Interviewer: A methionine on a strand of ribosome-binding factor A, from Ruthia magnifica subsp. Calyptogena magnifica, faces our nanobody.

The target reads: MLEQTSYRVERISELIRRELTLLLKTTTKDPRLSGVMITDVLASRDLSSAKVFYTVTKEDRTVVEPILSKASGFFRSRLSKTLDLRHTPALGFIFDSASNTGARIEQLLSKL

The starting binder reads: EVQLVESGGGVVQPGGSLRLSCAASGFTFSDYLMSWVRQAPGKGPEWVSSISDDGSGALYADSVKGRFTISRDNSKNTLYLQMNSLRPEDTALYYCARTHRKIDSDELTLPFGHSSQGTLVTVSS

Predicted structure:
């Protein structure tokens, strides 16, 4: 039922994750972002928005969050060009601790 | 077809070390975040560690932080877990997973089902 819609949304979510990871590594020169890891991306069904889950390994999230928020337009613009998307999702950055990531994975595995 | 084949498990004494490997095929390995998961007898699965697609970032469960190191070699399509200072509670079947989430359903890709695959680590005197 959701197979084709889920596949397209899933593919776009994966492309966004990979591209944002690359942009954080290669384009940003702010050392406060050097410890940011994108853990997941979940695009909405209509692809109007995407939740970008991230964690931090160096700086406190209170330092990183406003930098990412201010840079969201830059990231969205780069995604539009790189992925050749007609309508690029608006990005929302959501902090995701290591324990939250682990709990989600354990939950999914328990349903199998 | 996605295949993940684990190896490197064995029997070790407390304080010992092991290095696990996971050979991947059937997909573009370098595009995916990868994880190690373990399952002890009679318990549910426990997440151990995850590594970003290019290997630049890693996350660890609190129970293994400082003792285990996840790594990957994308040129060899291989994921690794270096396990040091092993404890009896680390005894489990270890398996790797390609972690991916679909909108409207939470689904992970696992190699052939955990009950028939993985590599067994036993830590005992």
């Amino acid at each position: 039922m959701l197979e084709q819609t889920s596949y397209r949304v899933e593919r776009i979510s994966e492309l966004i994750r990979r591209e944002l990871t690359l942009l954080l590594k290669t384009t940003t020169k702010d050392p406060r972002l050097s410890g940011v890891m994108i853990t997941d991306v979940l695009a909405s069904r209509d692809l109007s928005s995407a939740k970008v889950f991230y964690t931090v390994t160096k700086e406190d999230r209170t330092v990183v969050e406003p930098i990412l928020s201010k840079a969201s337009g830059f990231f969205r613009s780069r995604l539009s060009k790189t992925l050749d998307l007609r309508h690029t999702p608006a990005l929302g950055f959501i902090f995701d601790s290591a324990s939250n990531t682990g709990a989600r994975i354990e939950q999914l595995l328990s349903k199998l | 077809e996605v295949q993940l084949v684990e190896s490197g498990g064995g029997v070790v004494q407390p304080g010992g070390s092991l290095r696990l490997s996971c050979a991947a095929s059937g997909f573009t390995f370098s595009d995916y975040l990868m994880s190690w998961v373990r399952q002890a007898p009679g318990k549910g699965p426990e997440w151990v560690s995850s590594i970003s697609d290019d290997g630049s970032g890693a996350l660890y469960a609190d129970s293994v932080k400082g003792r285990f190191t996840i790594s990957r070699d994308n040129s060899k399509n291989t994921l690794y877990l270096q396990m040091n200072s092993l404890r009896p509670e680390d005894t489990a079947l270890y398996y790797c997973a390609r972690t991916h989430r679909k909108i409207d359903s939470d689904e992970l890709t696992l190699p052939f089902g955990h009950s028939s695959q993985g590599t067994l680590v036993t830590v005992s005197s």

How do they meet?

Designer: That methionine, M37, lies against binder L33, S52 and L59, with target helices alongside. Numbering is sequential along each chain, with no antibody scheme. All structures and binding effects here are computed rather than measured, and may be mistaken. Each step modifies the template, the best design so far.

Interviewer: In which direction does the binder swap L108I push binding?

Designer: Nowhere much, by prediction, so the template stays. Leucine and isoleucine alike only graze the target's own L108.

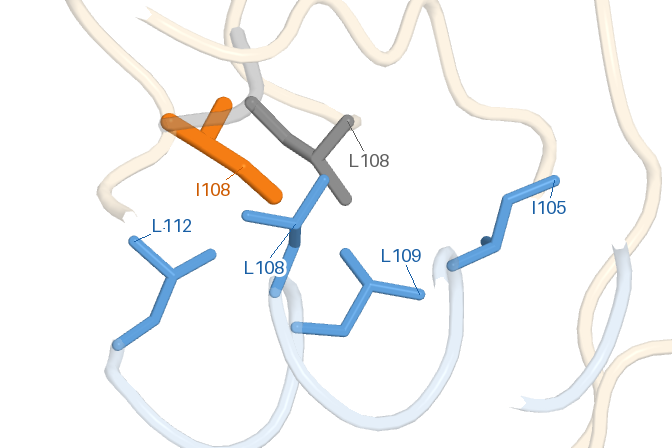
Binder L108I near target I105, L108 and L109, with the old side chain gray, the new one orange and target residues blue. Here and below, any dashes link polar atoms that lie close in one sampled model; some don't hold up in repeat predictions, and the text doesn't count them.

Interviewer: Is the variant with H100S and L108G predicted to be the better binder?

Designer: Yes, predicted better, and both swaps enter the template. Histidine packs against and hydrogen-bonds to target E14; serine only brushes it, and glycine hardly meets the target. Binder I103 now reaches E14, while F112 replaces L110 against target L112. Smaller side chains may let the loop settle, though neither swap earns the credit alone.

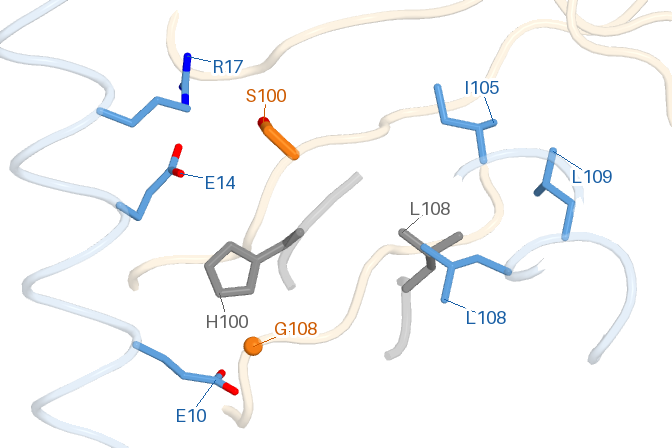
H100S and L108G, with target E10, E14, R17 and L108.

Interviewer: What's the likely effect of L33H?

Designer: Likely a large loss in binding. Leucine's packing against target M37 gives way to a hydrogen bond with the target's I38 backbone, and binder D31, R101 and I103 each lose a contact. A polar ring seems a poor substitute for a hydrophobic side chain here.

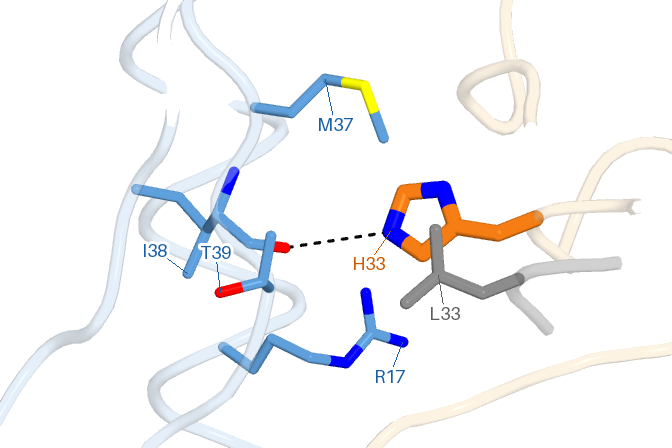
L33H, with target R17, M37, I38 and T39.

Interviewer: Verdict on S52P?

Designer: Strongly detrimental, as predicted. Serine rests against target M37, but the proline variant cannot be placed reliably. Proline may distort the backbone, though no contacts confirm that.

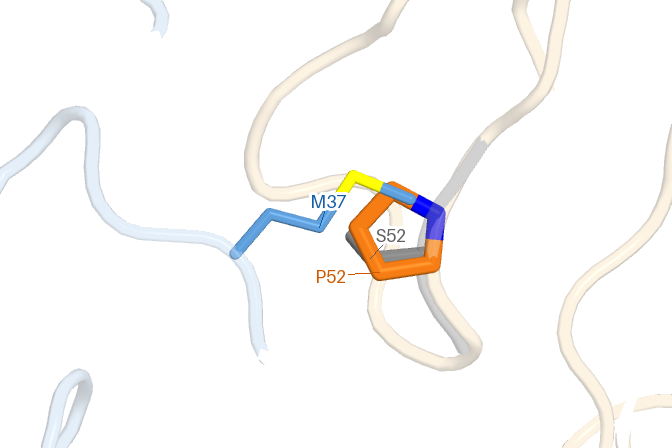
S52P laid onto the template's pose, beside target M37.

Interviewer: Which way does F112S push binding?

Designer: Predicted binding stays about level, and the template keeps F112. The ring lies against target L109 and L112, whereas serine makes no lasting contact, so that packing appears dispensable.

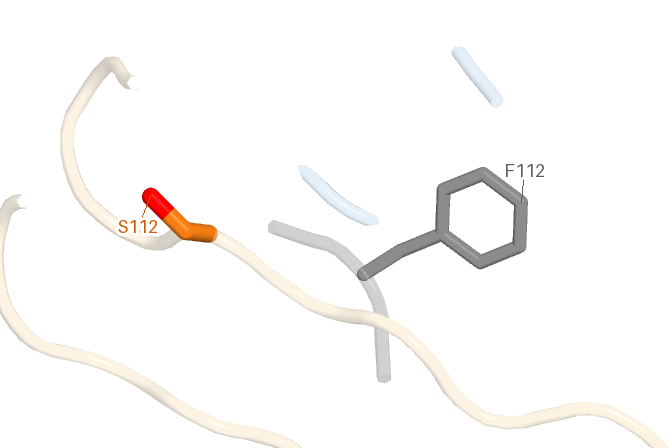
F112S, with the old binder laid onto the new pose and no target residue near enough to draw.

Interviewer: Is L33S predicted to bind better?

Designer: No, predicted far worse. Leucine covers target M37, while the serine variant has no dependable placement. With histidine also faring badly, I infer that this position needs hydrophobic bulk.

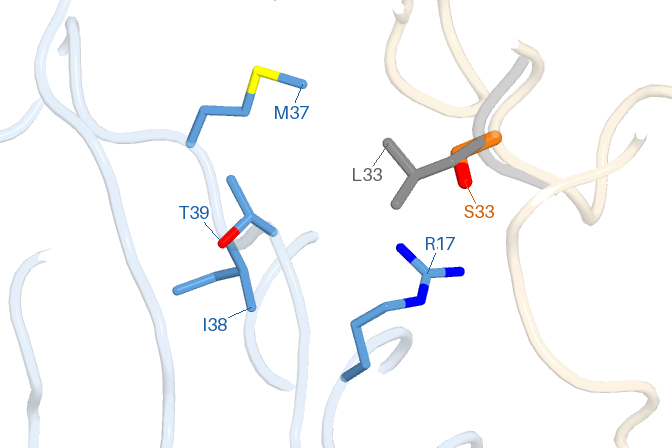
L33S, with target R17, M37, I38 and T39.

Interviewer: What's the likely effect of S52W with I103Y?

Designer: Likely a large loss. In the template, S52 meets target M37, and I103 meets target E14 and R18. The variant's position is uncertain. Either aromatic ring might crowd the interface, but this step cannot separate them.

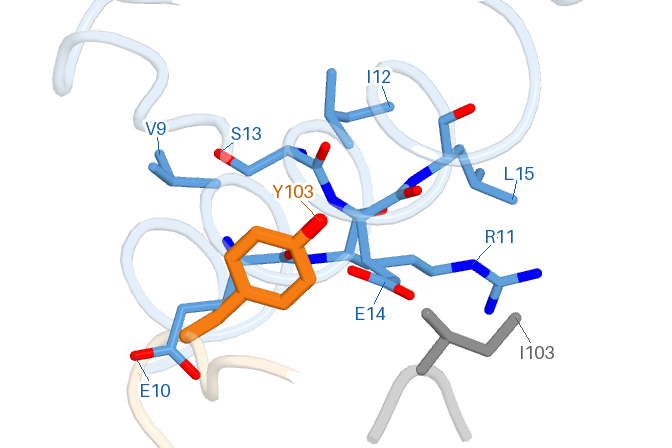
I103Y laid onto the template's pose, with target R11, E14, L15 and their neighbours.

Interviewer: Verdict on S50I?

Designer: Predicted beneficial, and it joins the template. Serine only skims target M37 and I105, while isoleucine packs against M37 and T101, plausibly filling a gap between strand and helix. Binder D31, L33 and I103 gain contacts, although L59 leaves target M37 and F112 leaves target L112.

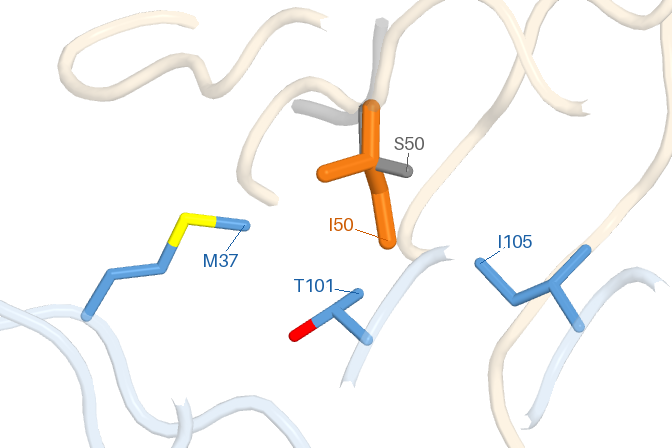
S50I, with target M37, T101 and I105.

Interviewer: In which direction do S100W and L110R together push binding?

Designer: Downward, by prediction. Tryptophan presses against target E14, which serine only brushes, and position 110 exchanges a faint touch on target L108 for one on E10. Binder R101 loses its E14 packing, and D31 its backbone hydrogen bond to target R18. Crowding is plausible, but either swap could be responsible.

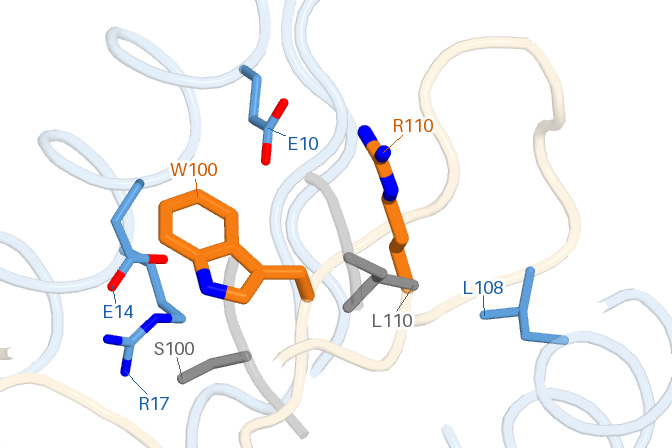
S100W and L110R, with target E10, E14, R17 and L108.

Interviewer: Is the D54E variant predicted to be the better binder?

Designer: No, predicted worse. Aspartate forms a salt bridge with target K25, whereas glutamate merely lies against it. The charge is unchanged, so the extra carbon probably misplaces the carboxylate.

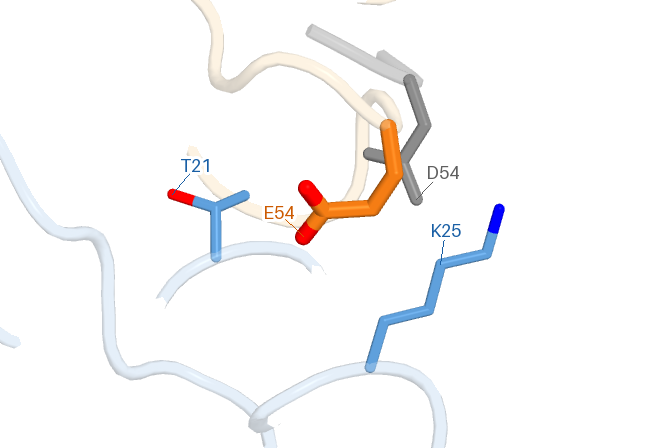
D54E, with target T21 and K25.

Interviewer: What's the likely effect of I103K?

Designer: Likely a large loss. Isoleucine nestles against target R11, E14, L15 and R18, with a backbone hydrogen bond to R11. Lysine only grazes target E10, and contacts elsewhere fall away. Charged helix residues still offer hydrocarbon stems for packing, while those arginines may repel another positive charge.

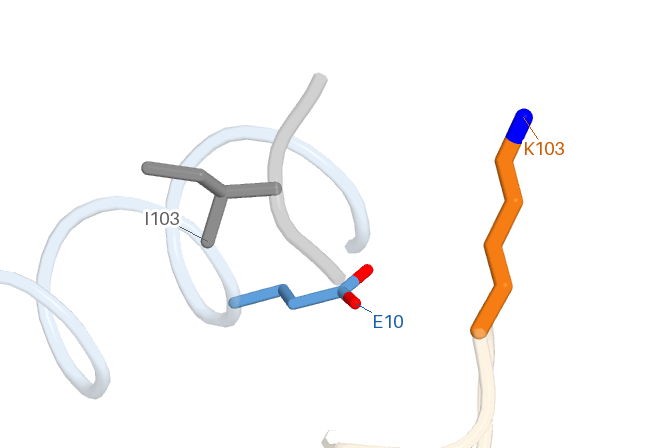
I103K near target E10, with the old binder laid onto the new pose.

Interviewer: Verdict on R101K with G108L?

Designer: Predicted neutral, so neither is kept. Lysine preserves arginine's packing on target E14 and salt bridge to D40, adding a bridge to E10 and a backbone hydrogen bond to R18. Binder D106 gains target Y7, while binder position 108 stays out of steady contact. The extra contacts bring no evident advantage.

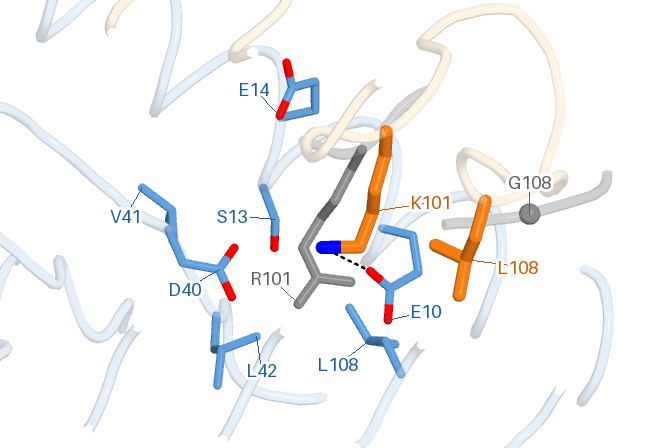
R101K and G108L, with target E10, E14, D40 and L108.

Interviewer: Which way does R101Y push binding?

Designer: Downward, as modelled. Tyrosine packs against target D40 and L108 and hydrogen-bonds to R104, but gives up the D40 salt bridge and E14 packing. Binder D31, L33 and I50 also lose contacts. Since the lysine variant holds level, positive charge seems to matter here.

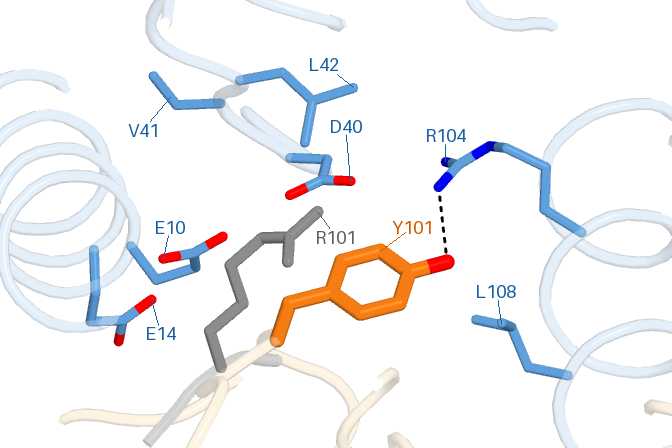
R101Y, with target E14, D40, R104 and L108.

Interviewer: Is S100N predicted to bind better?

Designer: No, predicted worse. Asparagine leans on target E14, which serine scarcely reaches. Binder D53 and L59 gain contacts, but D31 loses its packing and hydrogen bond with target R18, and I50 leaves target M37. Histidine, tryptophan and asparagine all pack against E14 in designs that trail their serine counterparts, suggesting this position is best kept small.

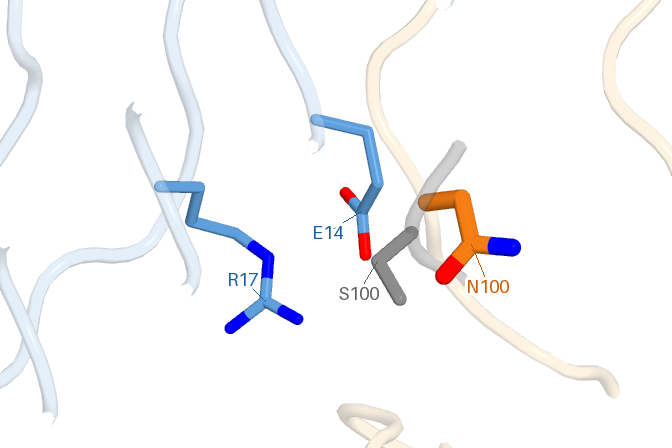
S100N, with target E14 and R17.

Interviewer: What's the likely effect of S56Y?

Designer: Likely a loss. Neither side chain holds a target contact, but the salt bridge from binder D54 to target K25 disappears. The ring may disturb its neighbour.

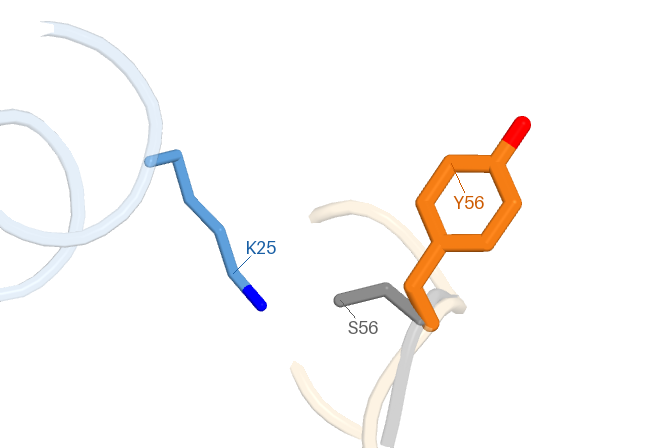
S56Y, with target K25.

Interviewer: Verdict on L110Y?

Designer: Predicted beneficial, and it is carried forward. Leucine just skims target L108. Tyrosine packs against both L108 and D40 and hydrogen-bonds to D40, while binder F112 regains target L112. A ring with a polar tip seems suited to this partly oily, partly acidic patch.

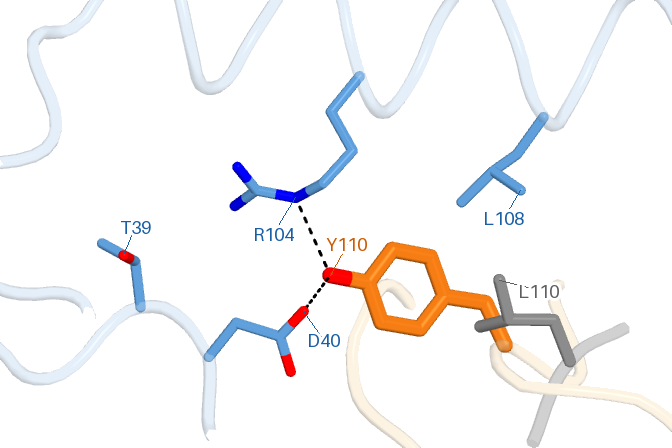
L110Y, with target T39, D40, R104 and L108.

Interviewer: Which design comes out best overall?

Designer: The one carrying H100S, L108G, S50I and L110Y. It is predicted to bind far better than the start, with a confidently modelled interface.

Its sequence is: EVQLVESGGGVVQPGGSLRLSCAASGFTFSDYLMSWVRQAPGKGPEWVSIISDDGSGALYADSVKGRFTISRDNSKNTLYLQMNSLRPEDTALYYCARTSRKIDSDEGTYPFGHSSQGTLVTVSS

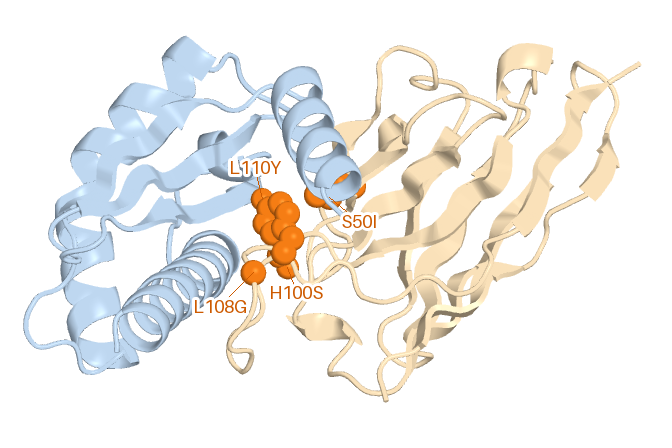
The whole final complex, target pale blue and binder pale orange, with side chains that differ from the start as orange spheres.

Interviewer: So what does this target want from a binder?

Designer: The predictions favor hydrophobic side chains at binder L33, against target R17 and T39; at I50, against M37 and T101; and at I103, along the R11 to R18 helix. They favor a positive charge at 101 and tyrosine at 110, both meeting target D40, and a short acid at 54 for target K25. Binder D31 and W47 also grip the helices, though no swap tests them.

They disfavor polar replacements at binder 33, proline at 52, tyrosine at 56 and lysine at 103, and they suggest keeping 52 and 100 small. A new contact seems worth having only when the rest of the interface can accommodate it.